The target is an InlB B-repeat-containing protein from Paenibacillus agaridevorans, possibly a single domain of it. Its binding site is mostly loop: a continuous stretch from T24 to Y32, joined by L41, G44 and T45, with N39 contributed by a strand.

Target sequence: LYAQWTENPTYTMTYNGNGSTGGTAPLDSEAYEAGETVNVLGKGTLVKVGHTFAGWNTLANGTGTNYSAGATLTMGAANVTLYAKWT

The starting design is a 68-residue minibinder that meets the site with three helices and a loop. Its sequence is: SRRARIEAQVEARVDDLRRKGLSVSEIKDDLRENVLSPGNPKSPFHARIKYEVVMAAIKELEALEAAS

Folding the sequences together gives this model.
Amino acid sequence: LYAQWTENPTYTMTYNGNGSTGGTAPLDSEAYEAGETVNVLGKGTLVKVGHTFAGWNTLANGTGTNYSAGATLTMGAANVTLYAKWT
Amino acid sequence: SRRARIEAQVEARVDDLRRKGLSVSEIKDDLRENVLSPGNPKSPFHARIKYEVVMAAIKELEALEAAS
Repeated sequence: LYAQWTENPTYTMTYNGNGSTGGTAPLDSEAYEAGETVNVLGKGTLVKVGHTFAGWNTLANGTGTNYSAGATLTMGAANVTLYAKWT
Repeated sequence: SRRARIEAQVEARVDDLRRKGLSVSEIKDDLRENVLSPGNPKSPFHARIKYEVVMAAIKELEALEAAS
């Protein structure tokens, strides 16, 4: 018999500027286990000329789930990328 | 380890920004404003490691600039 040592899987949050024209997205360096609560970050220094930041979405085309800066998200069993929404 | 993971994230970000042509000064500002400043307040241990990793990266960038 051999003792087995395992670590719980963890997943990352990634923020994508989604057509931004300047600045950079914030980095969330935390590793999240499934079921952990994420506090969704703001836009960092991202800008898009002629547009206003309107939160994040799970799909680049805006047809996924919307998340406002400061909202909570429950991590599942996959990495999450949030795409900036611009209006 | 947590430290090694954060080191890799910061290194990849620095490498990406360098490939995009940002200056050392611009990358240092990015690390302060978009890595250190945005907090997820769940872990003071994580925050300490992140601070240490980012400050080491900034010192490395300063050394590269001085050597050029």

All structures and outcomes here are computed predictions, and no binding has been measured. Each step is compared with the baseline, the best design so far, and every change is made in the binder.

The first step is N34S, in helix 2. This asparagine hydrogen bonds to the target's T24 and T45, lies against A25 and P26, and pairs backbone to backbone with L27. The change is expected to hurt badly. The model can no longer place the binder reliably, probably because serine is too short to bridge both threonines.

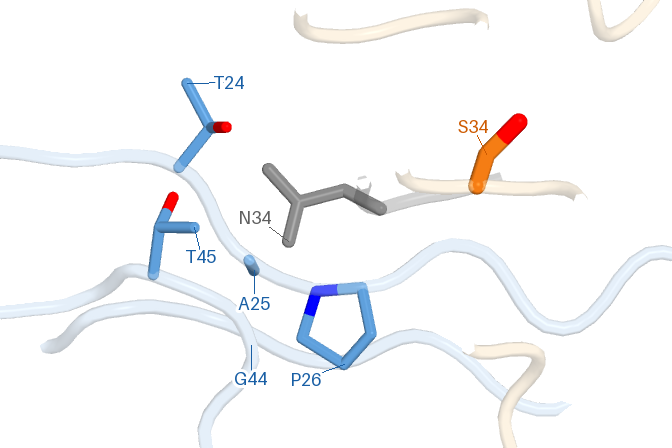
N34S overlaid on the baseline pose near target T24, P26 and T45, with the old side chain gray, the new one orange and target residues blue. These views use one predicted model apiece and draw its polar contacts as dashes; the text goes by what most predictions agree on, which may be fewer bonds.

Next, K42N alters a loop lysine that has no consistent contact with the target. The predicted effect is strongly negative. The binding arrangement becomes uncertain, a result the contacts do not explain.

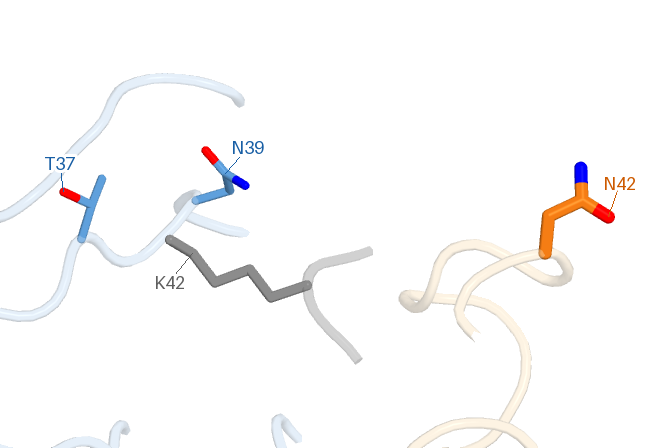
K42N overlaid on the baseline pose, with target T37 and N39.

R13I replaces a helix 1 arginine that hydrogen bonds to the backbone of target A25 and leans on L27. The variant is far inferior by the score, and no dependable complex emerges. Isoleucine is short and branched, and its side chain cannot donate a hydrogen bond, so either reach or polarity could be missing.

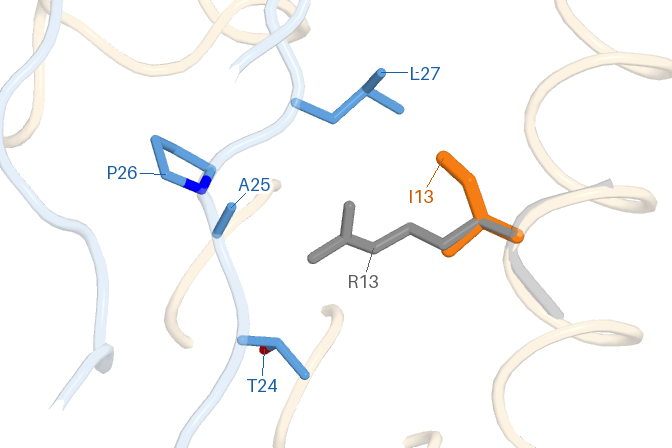
R13I overlaid on the baseline pose, beside target A25 and L27.

R13M puts methionine in place of the same arginine, next to target A25 and L27. This is also expected to hurt severely, again leaving the binder's position unresolved. Methionine is long and flexible, so the two substitutions together suggest that nonpolar contact cannot stand in for arginine's hydrogen bond or charge.

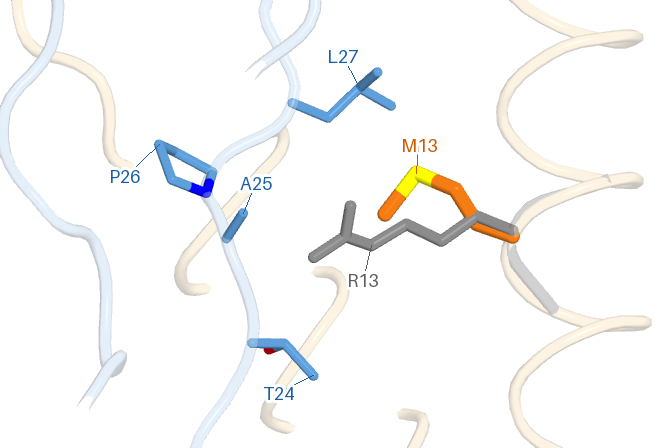
R13M overlaid on the baseline pose, beside target A25 and L27.

S37E/P38G changes two neighbors in helix 2. S37 has no regular partner on the target, while P38 rests on target P26 and L41. The predicted effect is positive, and the pair enters the baseline. E37 stays clear of the target, and G38 only grazes the proline's former partners. Glycine may let the chain turn more easily into the following loop, or glutamate may suit the helix, but neither change is tested alone.

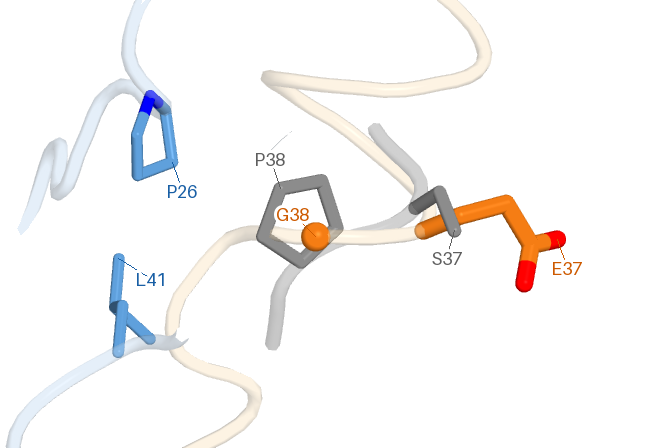
S37E/P38G, shown with target P26 and L41.

N34S is now tried on this baseline, where the asparagine has all its earlier contacts and also touches target G44. The result is much inferior by the score. Once more the model finds no convincing placement, which suggests that the need for asparagine persists after the changes nearby.

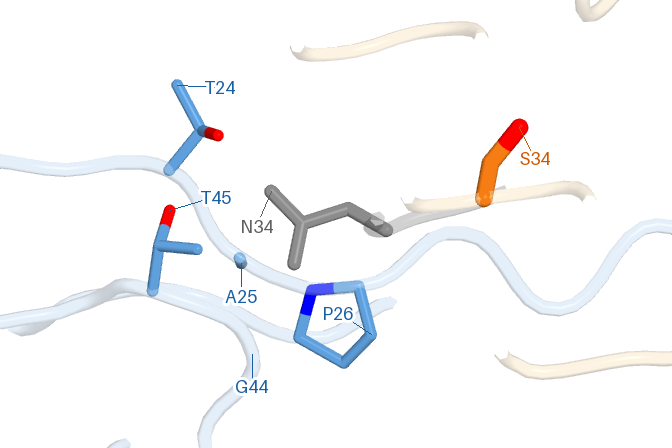
N34S overlaid on the baseline pose, among target T24, P26, G44 and T45.

E11R reverses the charge of a helix 1 residue that lies outside the interface. The predicted effect is essentially neutral, and the baseline keeps E11. Arginine finds no target partner either, so charge at this position appears to matter little.

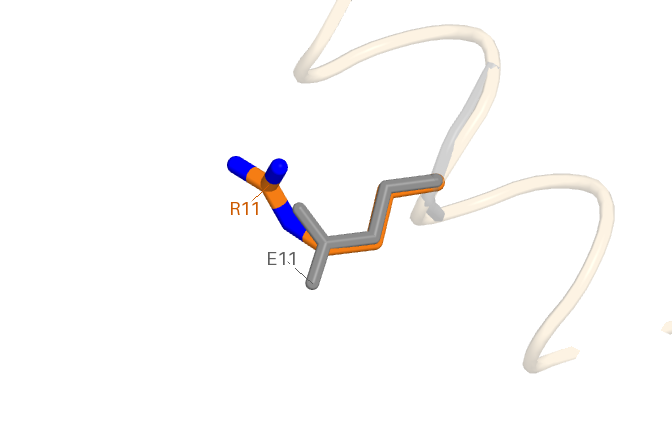
E11R, with no target residue near enough to be drawn.

In helix 3, R48K exchanges one positive side chain for another at a position without lasting target contact. The change is expected to help and is carried forward. K48 is likewise out of touch with the target, while the binder's H46 loses its hydrogen bond and packing with target S29. These contacts offer no clear reason for the gain.

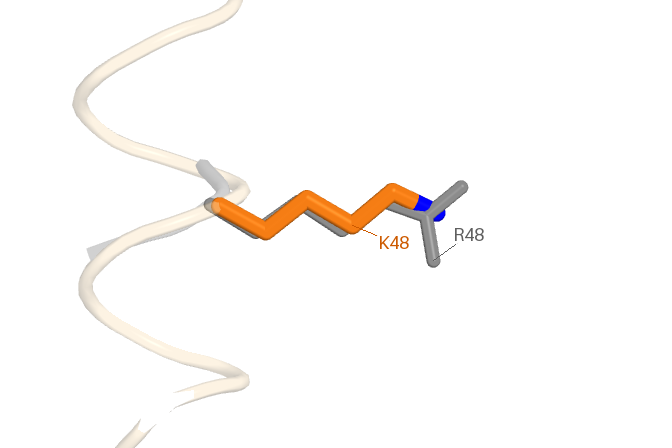
R48K, with no target residue within drawing range.

H46K follows in the same helix, where the histidine now packs against target E30 and hydrogen bonds to it. The variant is superior by the score and becomes the baseline. K46 makes no persistent contact, and the binder's K42 lets go of target E30, A31 and Y32. However, the binder's N40 gains backbone hydrogen bonds with target S29, and N34 picks up contact with target G44. The benefit may therefore be indirect, with the loop settling better once the histidine is gone.

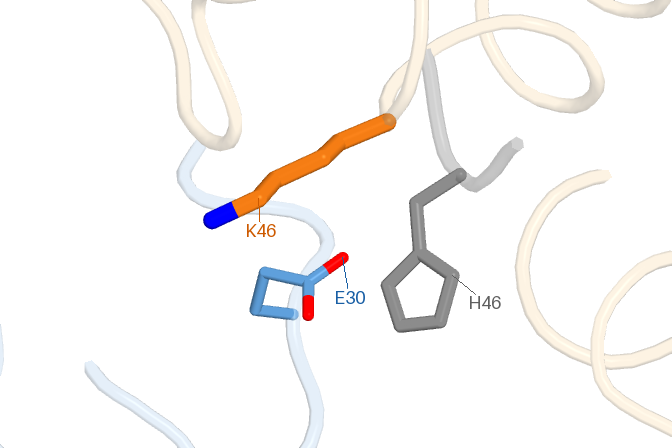
H46K, shown with target E30.

D30H replaces the helix 2 aspartate that hydrogen bonds to target T24. The predicted effect is negative and large, with no trustworthy binding position. A carboxylate readily accepts a hydrogen bond from threonine, and the bulkier histidine ring probably cannot reproduce that geometry.

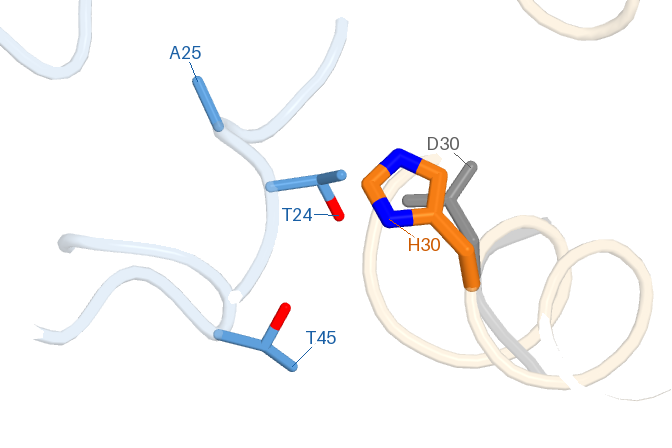
D30H overlaid on the baseline pose, near target T24, A25 and T45.

I6Q makes a helix 1 residue polar; the isoleucine only brushes target S29. By the score, this design is markedly inferior, and its placement on the target is in doubt. So faint a contact hardly accounts for the loss, although isoleucine might help hold the binder's own helices together.

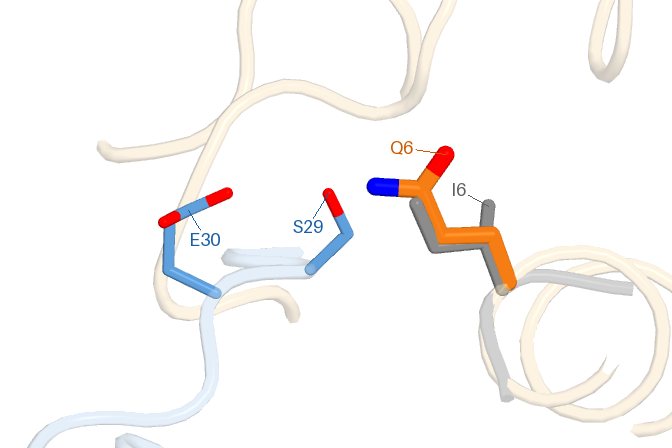
I6Q overlaid on the baseline pose, near target S29 and E30.

N40K acts on the binder's loop. This asparagine hydrogen bonds to target D28 and the backbone of N39, packs against D28 and L41, and bonds to S29 through its own backbone. The change is expected to hurt greatly, and the model fails to settle on a complex. Lysine might seem a good match for acidic D28, but it is longer and its side chain can only donate hydrogen bonds. The compact amide probably fits this network in a way that a positive charge cannot.

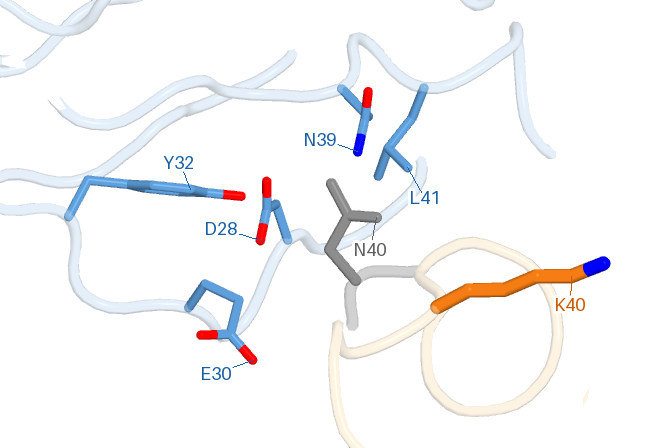
N40K among target D28, E30, Y32, N39 and L41.

Back in helix 1, R5L replaces an arginine that hydrogen bonds to the backbone of target S29 and lies against A31. The predicted effect is sharply negative. Leucine keeps the A31 contact and adds target T12, but the hydrogen bond is gone. Elsewhere the binder's Q9 and K42 gain contacts, while its E33 leaves target T45 and its N34 leaves A25 and G44. The new packing apparently does not repay the loss of a polar anchor.

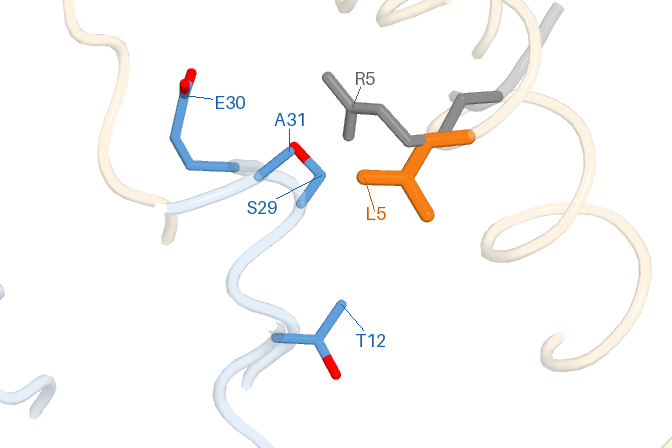
R5L with target T12, S29, E30 and A31.

P41S replaces the binder's loop proline, which sits against target E30. The variant is inferior by the score, and by a wide margin. Serine scarcely reaches E30, the binder's N40 loses its backbone bonds to target S29, and N34 parts from target G44. The binder's K42 moves back onto target E30 and A31. Proline restricts backbone rotation, so it likely holds the neighboring N40 in a bonding position.

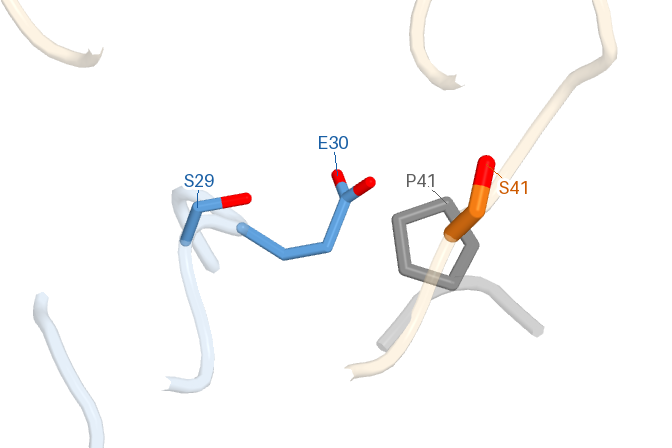
P41S beside target S29 and E30.

R2Q removes the charge from a helix 1 arginine that forms a salt bridge with target E30. It is expected to hurt considerably. Glutamine makes no stable contact, and the binder's K42 engages target E30, A31 and E36. As with P41S, the N40 backbone bonds to target S29 and the N34 contact with target G44 disappear. The salt bridge may thus steady the alignment of the wider interface.

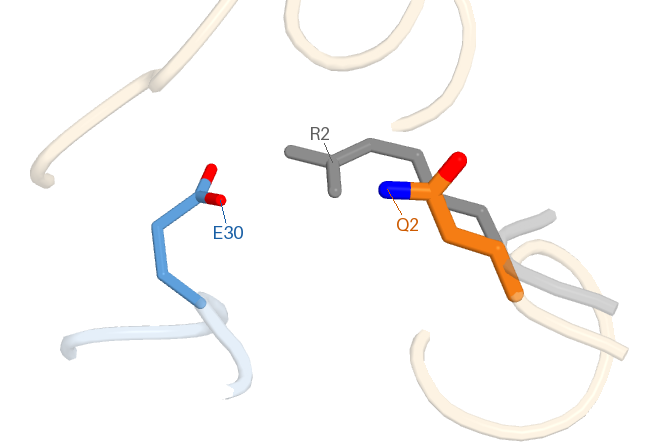
R2Q, shown with target E30.

D30T revisits the binder's aspartate and its hydrogen bond to target T24. The predicted effect is heavily negative, leaving no well-defined complex. Since small, polar threonine fares poorly just as histidine does, bulk alone is an unlikely explanation. The carboxylate's charge or geometry seems to be what counts.

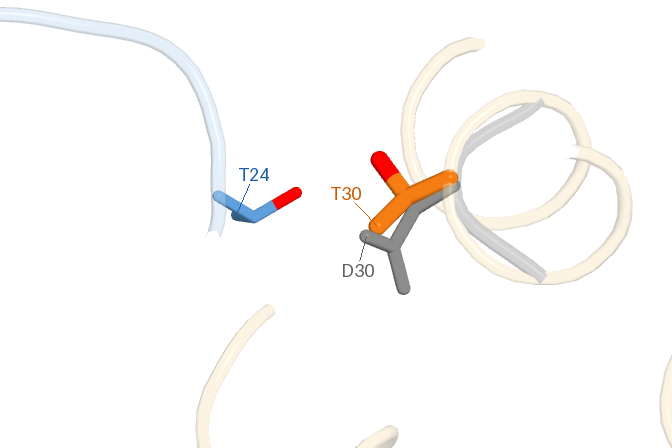
D30T overlaid on the baseline pose, next to target T24.

N34I/K42Y combines changes in helix 2 and the loop. N34 bonds to target T24, L27 and T45 and lies against A25, P26 and G44, whereas K42 only skims target L41. The pair is far inferior by the score, and the binder cannot be positioned with confidence. Losing the amide is a plausible cause, but earlier changes at each position were damaging alone, so the blame cannot be assigned to one.

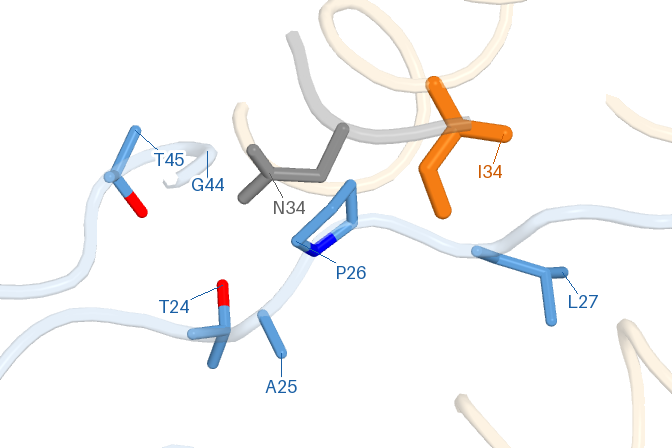
N34I, from N34I/K42Y, overlaid on the baseline pose near target T24, L27 and T45.

The best design overall carries S37E/P38G/H46K/R48K. It is far superior to the start by the score, and its interface is predicted with confidence.

Final sequence: SRRARIEAQVEARVDDLRRKGLSVSEIKDDLRENVLEGGNPKSPFKAKIKYEVVMAAIKELEALEAAS

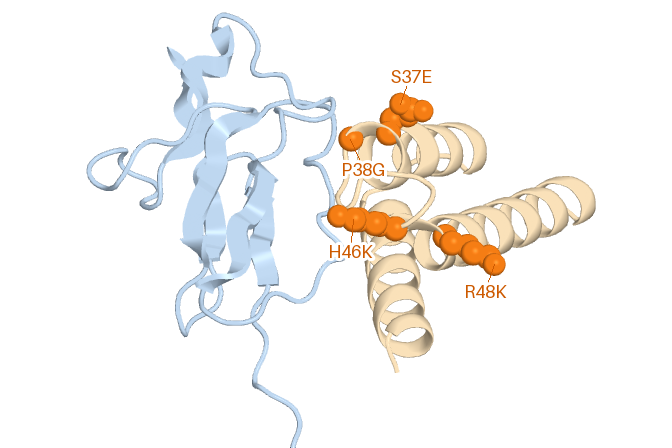
The final complex, with the target pale blue, the binder pale orange and the side chains that differ from the start as orange spheres.

For this target, the predictions favor a binder that lines the exposed loops with well-placed polar groups. In helix 2, they favor asparagine at 34 to bridge target T24 and T45, and aspartate at 30 to bond with T24. In helix 1, they favor arginines at 5 and 13 for the target backbone at S29 and A25, and at 2 for the charge of target E30. In the binder's loop, they favor asparagine at 40, facing target D28, S29 and N39, followed by proline at 41. Binder Q9, E33 and V35 add packing but are never varied.

The changes to avoid are those that trade these polar anchors for nonpolar groups, alter their reach, remove their charge or loosen the loop. The binder's I6 and K42 are also best kept, despite their sparse contacts. The predicted gains come from the margins, with E37 and G38 together and lysines at 46 and 48, none of which grips the target directly.